User: The target is an ABC transporter ATP-binding protein from Paenibacillus.

Target sequence: MDLFSRERLLASISELVRRPDAPTLIYVTHHTEEIVPELGHALLLRRGQAFRSGPVSEVLTSNSLSEFFEAPVAVERHDGRVYVRAI

Starting binder: GRGRNRNAYLVLYHENKNLTEEEVIEVARMVAEEARRNGIELSREIYIFYPGTRFRRRSRRSISAYDDDDDDDDGVIWTIDDIIEIRELSQ

Predicted starting complex, target first:
């Protein structure tokens, strides 16, 4: 799937999740650039098992993701958006 | 307002591989168990998006019998029963 198709999918997911009667949605990825801010709950999956789970605000932190990736990362929030970068 | 997107789950995995359909079903079970522990009710239909799958609309209607059944589906729609197959969820 190319970049533009992925961005269109993510935009559609954001719109779907905002609807009052949205069905349960599970977005599975191994790319942090695909983190859609409207996803309210996160499950970190490692070696087929739950490593950590909970509200996005508690799971997507620099400490949590650094442990998960076994490498230092920074998690920043701007205007409700989540940005993850290696440091 | 609602305020929170508790019906939407991010599953972030570490390994550089695509998940098989069986692995995706297991992920859906994990999400369901997590939701139960937190008192969150899941809908019967679960929309799952995951890498490496052919994004195809799951339809009971016949698709063309020709070799051009390529669709531009953007995800897979599952029911909780379809994913878990009539297994008991109690653990």
């Amino acid at each position: 799937m190319d970049l533009f198709s992925r961005e269109r999918l993510l935009a559609s997911i954001s719109e779907l999740v905002r609807r009052p009667d949205a069905p349960t949605l599970i977005y599975v990825t191994h790319h942090t650039e695909e983190i859609v801010p409207e996803l309210g709950h996160a499950l970190l999956l490692r070696r087929g098992q739950a490593f950590r789970s909970g509200p996005v605000s508690e799971v997507l932190t620099s400490n949590s993701l650094s442990e998960f990736f076994e490498a230092p990362v920074a998690v920043e929030r701007h205007d409700g958006r989540v940005y993850v970068r290696a440091i | 307002g609602r305020g929170r997107n508790r019906n939407a789950y991010l599953v972030l995995y570490h390994e550089n591989k695509n998940l098989t359909e069986e692995e995706v079903i297991e992920v859906a079970r994990m999400v369901a168990e997590e939701a139960r522990r937190n008192g969150i009710e899941l809908s019967r239909e679960i929309y799952i998006f995951y890498p490496g799958t052919r994004f195809r609309r799951r339809s009971r209607r016949s698709i063309s019998a020709y070799d051009d059944d390529d669709d531009d589906d953007d995800g897979v729609i599952w029911t909780i029963d379809d994913i878990i197959e009539i297994r008991e969820l109690s653990q």

The structures are computed, so every effect on binding is a prediction rather than a measurement.

Does the binder mutant N7->R + L10->V + Y47->L hold the target more tightly?

Expert: Yes, it is predicted to, and it becomes the incumbent. Binder loop residue R7 adds packing against target T24. On the binder's first strand, V10 still fits against the target's nonpolar I35, L39 and A42 but loses L60; on the second, L47 loses target L16. All three keep their backbone hydrogen bonds, and none can be credited alone.

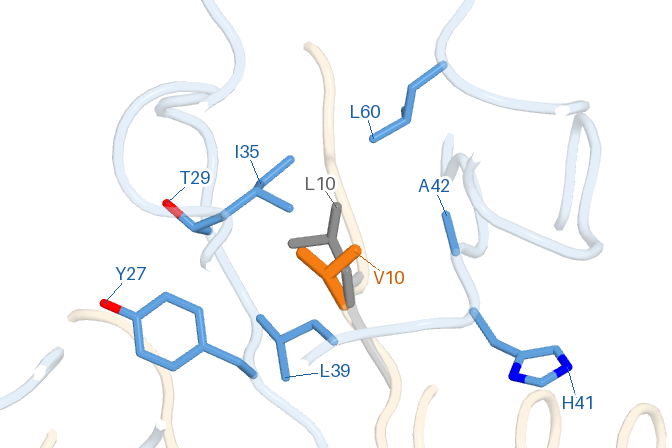
L10->V near target I35, L39, A42 and L60, with the old side chain gray, the new one orange and target residues blue. The close-ups each come from a single predicted structure, whose polar contacts are dashed; the discussion ignores those that don't recur across predictions.

User: I'm worried R7->D + E15->Q + I48->Q might wreck binding. Should I be?

Expert: Yes, binding is predicted to worsen sharply. The binder docks differently: D7 meets target R47 instead of T24 and L25, and Q48 leaves target I26. Making that nonpolar strand contact polar may contribute, while binder position 15 stays marginal.

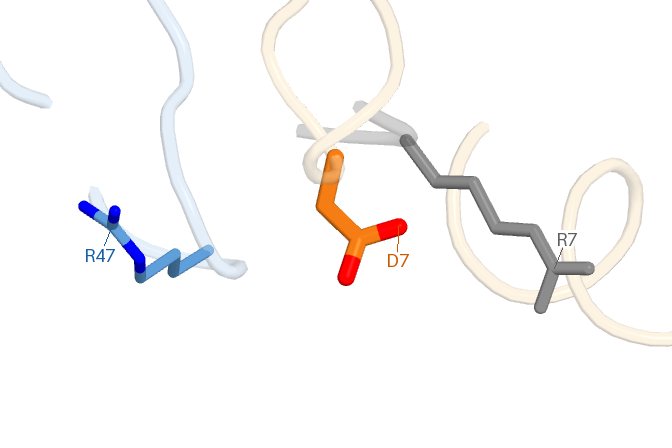
R7->D beside target R47, with the old binder laid onto the new pose.

User: Would R6->T + Y13->L make a stronger or weaker candidate?

Expert: Neither; predicted binding is equivalent. On the first strand, leucine keeps tyrosine's contacts with target V28, T29, H30 and L45, suggesting the ring is dispensable. Binder T6 only grazes target H41.

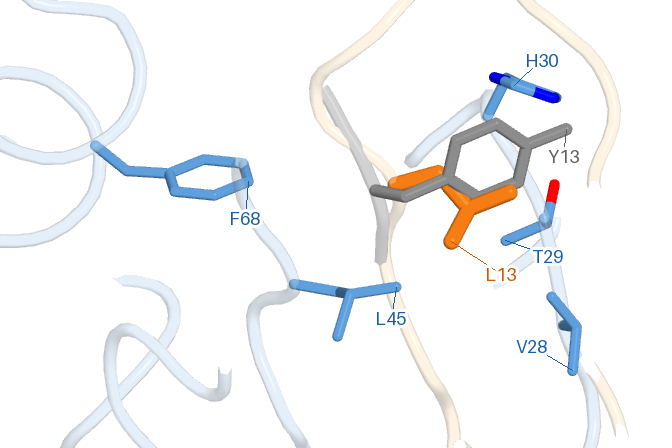
Y13->L among target V28, T29, H30 and L45.

User: Does R7->H + A8->M + Y50->F grip more tightly?

Expert: No, its predicted grip loosens greatly. Binder M8 adds target L25, but H7 loses the backbone hydrogen bond to that residue, and F50 withdraws from target V28. The bulkier methionine may disturb the start of the first strand.

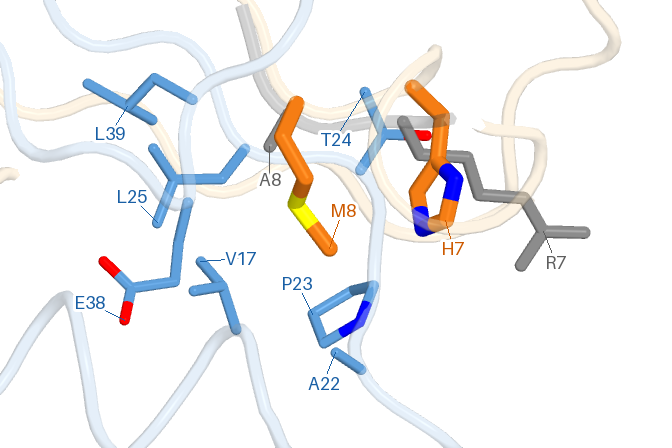
A8->M and R7->H near target V17, T24, L25 and L39.

User: Should I worry about V10->L + I40->E?

Expert: Yes, binding is expected to weaken. Binder L10 touches the same target residues as valine, while loop residue E40 loses a faint contact with target H41. Elsewhere, packing on target I26 and L45 diminishes, but which change is responsible is unclear.

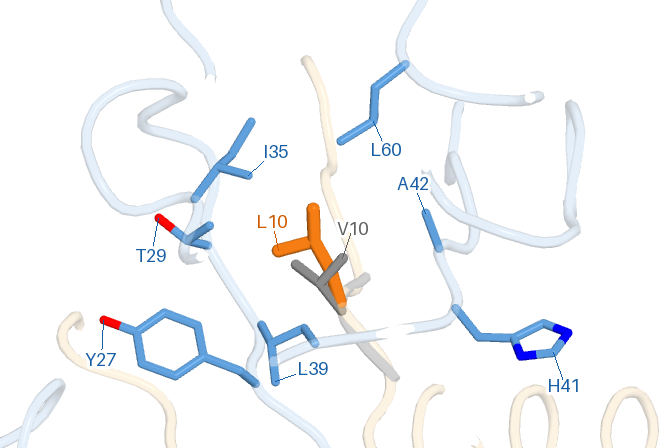
V10->L beside target I35, L39 and A42.

User: Is I46->R + F49->P a stronger or weaker candidate?

Expert: Much weaker, the prediction suggests. The pose shifts, and both second-strand positions disengage. Binder I46 loses target T24 and I26, and F49 loses target L9, I13, L25 and Y27. Proline cannot donate a backbone hydrogen bond, so it probably disrupts strand pairing too.

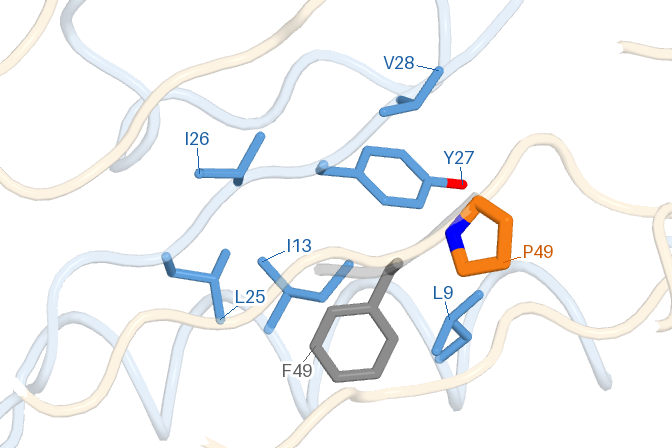
F49->P near target L9, I13, L25 and Y27.

User: Does Y9->S + L47->F hold on more tightly?

Expert: Seemingly not; its modelled grip stays similar. Binder S9 adds a hydrogen bond to target H41, and F47 reaches target L16 and L25. Both retain their backbone pairing, which may matter more here than side-chain size.

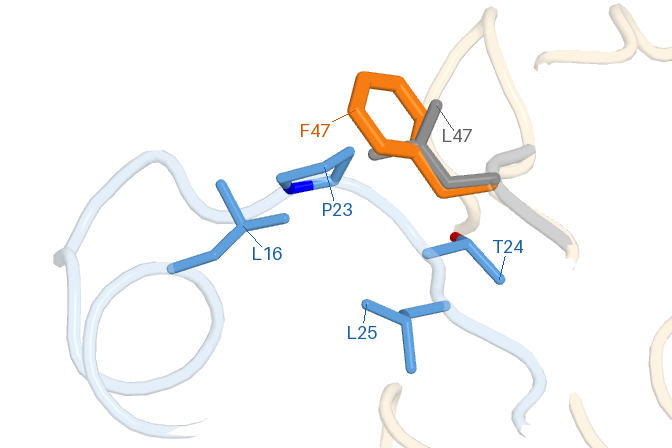
L47->F beside target L16, P23 and L25.

User: Could L12->V + I46->M + L47->E spoil binding?

Expert: Yes, predicted binding worsens. The shorter binder V12 loses target T29, H30, T32 and F68, M46 loses target I26, and E47 loses target P23. Backbone pairing survives, so thinner packing or a charge beside a nonpolar patch may be the cost.

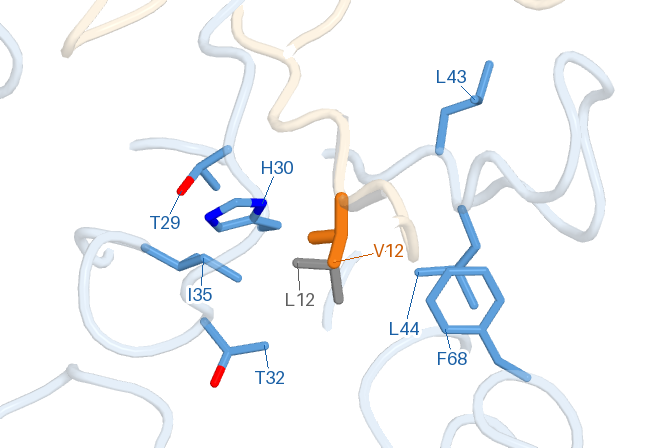
L12->V among target T29, H30, T32, L44 and F68.

User: Would V10->E + L12->F bind more strongly or more weakly?

Expert: Far more weakly, by prediction. The binder shifts, and neither first-strand position keeps a steady contact. Burying glutamate against target I35, L39 and A42 is probably costly, though phenylalanine could also crowd its site.

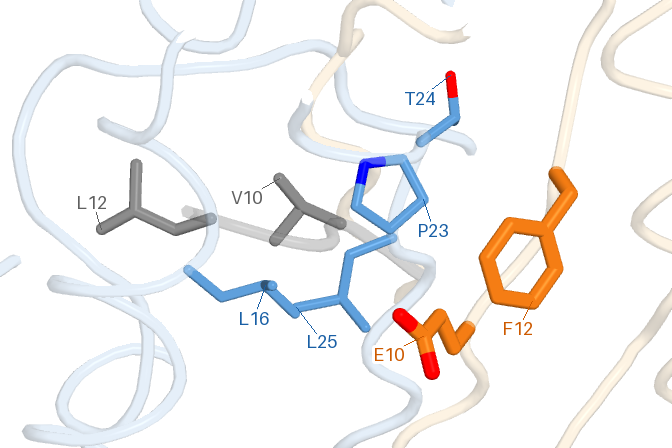
V10->E and L12->F with target L16, P23, T24 and L25, the old binder laid onto the new pose.

User: Does L12->A + E34->D + I46->L tighten the hold?

Expert: No, the computed hold is about the same. Binder A12 loses leucine's packing but keeps its backbone bonds to target L43 and L45, suggesting that packing is expendable. On the binder's helix, D34 still hydrogen bonds to target S53, while strand residue L46 keeps target T24 but loses I26.

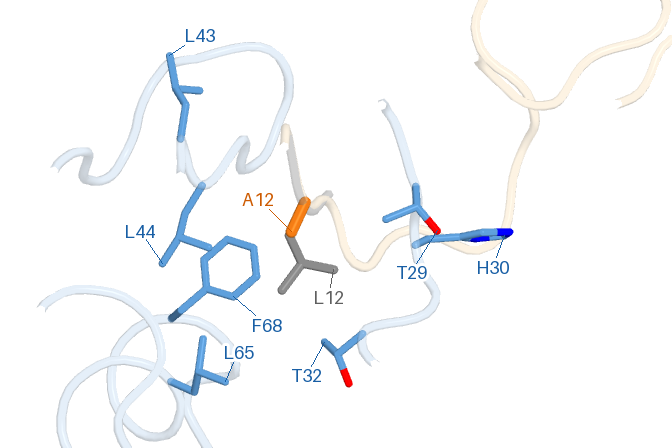
L12->A near target T29, T32, L44 and F68.

User: I'm worried about V11->R + Y13->S + E45->L. Should I be?

Expert: Yes, predicted binding is far worse. The binder cannot be placed reliably, so its new contacts are unknown. In the incumbent, V11 and Y13 both lie against target V28, and a long charged residue and a small polar one plausibly suit that surface poorly.

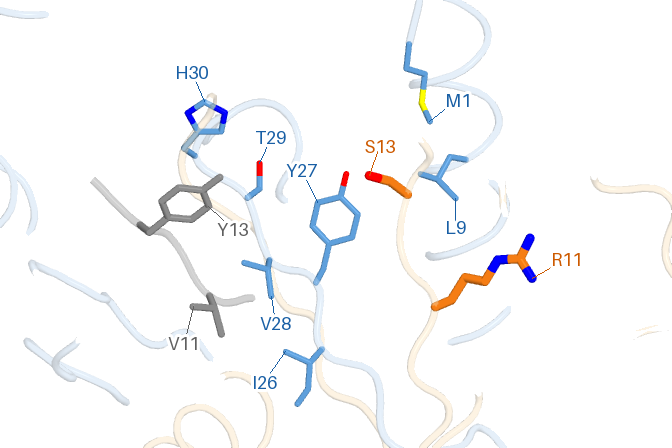
V11->R and Y13->S near target Y27, V28, T29 and H30, with the mutant laid onto the incumbent's pose.

User: Would R6->L + L42->V be stronger or weaker?

Expert: Neither; it is predicted to be equivalent. Both sit in binder loops, where L6 keeps arginine's contact with target H41 and V42 settles against target T24, without evident benefit.

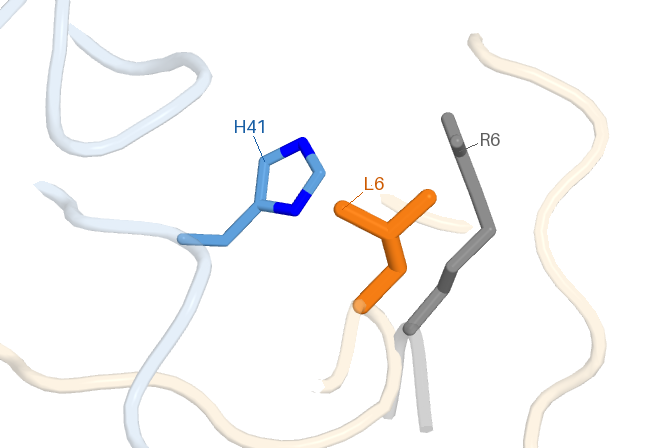
R6->L beside target H41.

User: Does R6->P + H14->D + I48->V grip more firmly?

Expert: No, its expected grip stays similar. Binder P6 loses target H41, while loop residue D14 trades target F69 for hydrogen bonds to the backbone of target L45 and R47. Binder V48, still compact and nonpolar, stays on target I26.

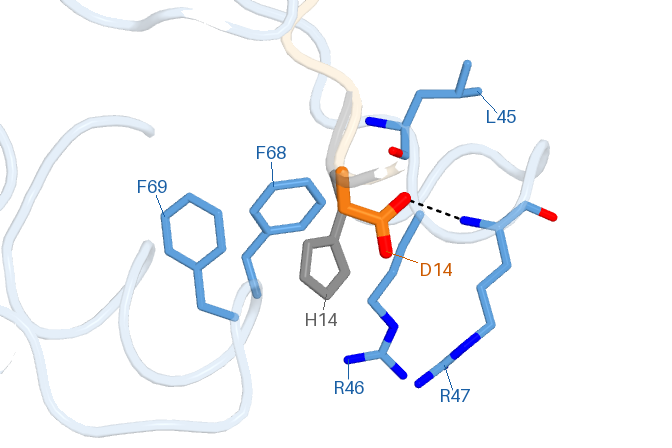
H14->D among target L45, R46, R47, F68 and F69.

User: Might E45->Q + I48->W wreck binding?

Expert: Yes, the predicted loss is large. Binder position 45 still skims target P23 and T24, and W48 still touches target I26, so the contacts don't explain it. Tryptophan may simply be too bulky here.

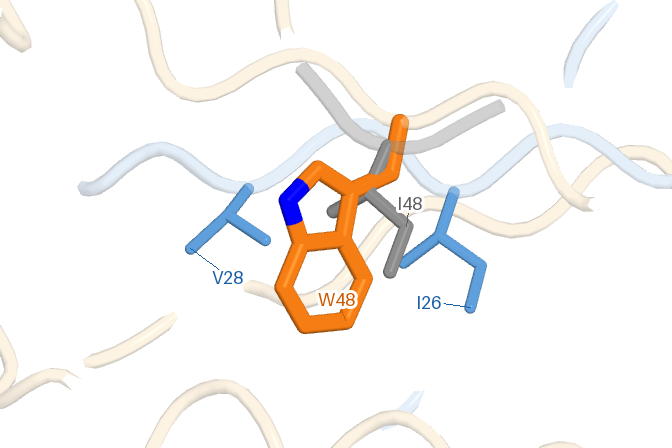
I48->W beside target I26 and V28.

User: Is N5->W + R7->Q + F49->I stronger or weaker?

Expert: Neither, according to the prediction. Binder I49 loses target L9 but keeps I13, L25, Y27 and the strand pairing, so another nonpolar residue apparently serves. Binder Q7 retains its backbone bond to target L25, and W5 remains peripheral.

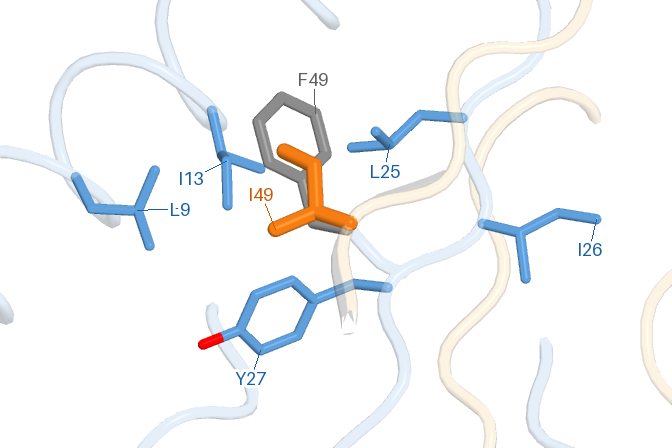
F49->I near target L9, I13, L25 and Y27.

User: Does R6->L + A28->V + E45->Q hold on more tightly?

Expert: Seemingly not; predicted binding is similar. Binder position 6 moves from target H41 to A22, while helix position 28 and loop position 45 hardly reach the target before or after. Tolerance of Q45 here points toward W48 as the earlier problem.

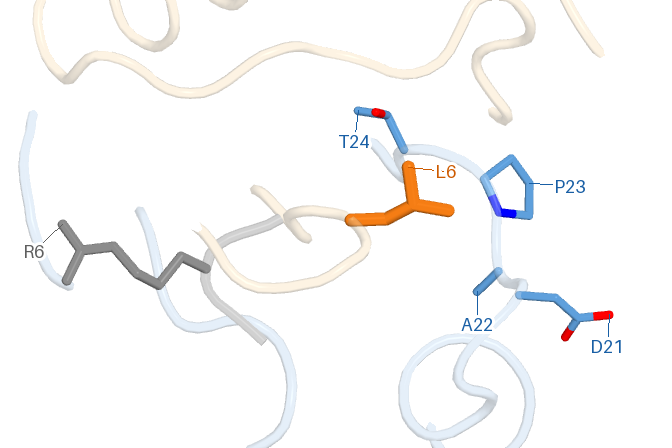
R6->L near target D21, A22, P23 and T24, with the old binder laid onto the new pose.

User: Should R6->E + Y9->W + V11->L worry me?

Expert: No, it is predicted to leave binding alone. On the first strand, W9 adds target A42 and L43, and L11 adds target L45, while binder E6 eases off target H41. The extra packing brings no net gain.

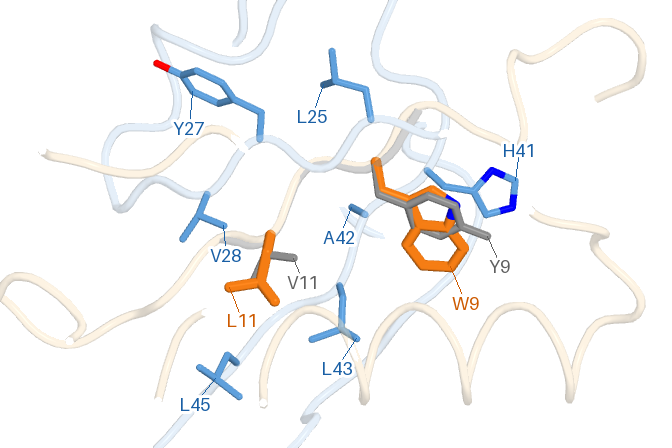
Y9->W and V11->L among target V28, H41, A42, L43 and L45.

User: Would Y9->W + S43->R be a stronger or weaker candidate?

Expert: Stronger, by prediction, and it becomes the incumbent. Binder W9 again extends from target H41 to A42 and L43. Loop residue R43 gives up serine's side-chain hydrogen bonds to target T24, but reaches the backbone of target P20 and lies against D21, where its positive charge may help. Since W9 brings no gain in the previous combination, R43 may matter, but neither change is tested alone.

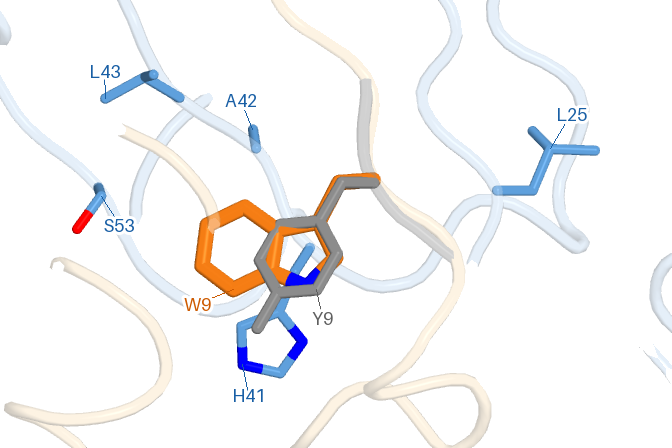
Y9->W beside target H41, A42 and L43.

User: Does R7->Q + L12->V + I46->L grip more tightly than this incumbent?

Expert: No, its modelled grip stays similar. Binder Q7 adds a hydrogen bond to target T24, L46 keeps target T24 and I26, and V12 retains backbone pairing but packs only against target L44. This suggests the earlier V12 mutant suffers more from M46 or E47.

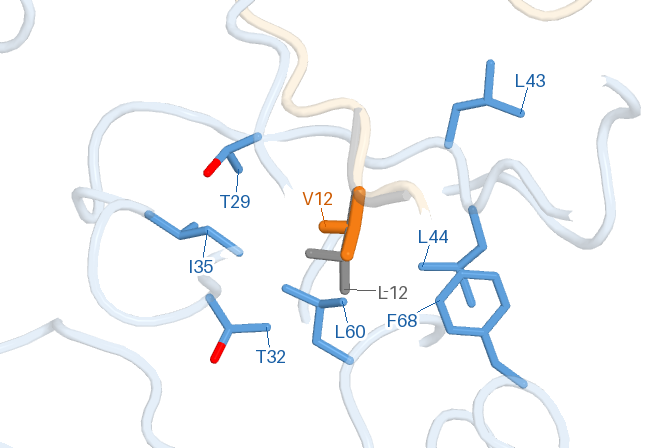
L12->V near target T29, T32, L44 and F68.

User: Which design comes out best, and what does this target want?

Expert: The best predicted binder carries N7->R + Y9->W + L10->V + S43->R + Y47->L: GRGRNRRAWVVLYHENKNLTEEEVIEVARMVAEEARRNGIELRREILIFYPGTRFRRRSRRSISAYDDDDDDDDGVIWTIDDIIEIRELSQ

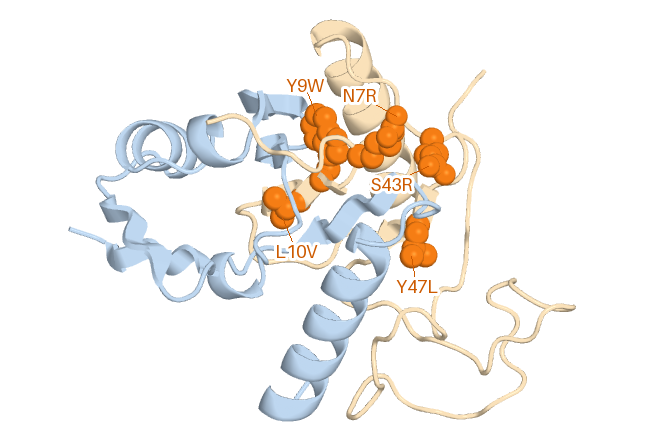
The final complex, with the target pale blue, the binder pale orange and side chains that differ from the start as orange spheres.

The predictions favor two binder strands that pair with the target's backbone. Binder positions 7 to 13 run between target stretches L25 to T29 and G40 to L45, while binder positions 47 and 49 pair with target T24, I26 and V28.

On the binder, they favor aliphatic residues at 10, 11 and 46, compact isoleucine or valine at 48, and sizeable hydrophobic residues at 13, 47 and 49. Position 12 tolerates smaller side chains, and loop position 6 accepts varied chemistry. W9 and R43 are favored together.

The things to avoid are charge at binder positions 10, 11, 46 or 47, glutamine or tryptophan at 48, proline at 49, and changes around 7 and 8 that break the backbone bond to target L25. Each warning is an inference, because every mutant combines several changes.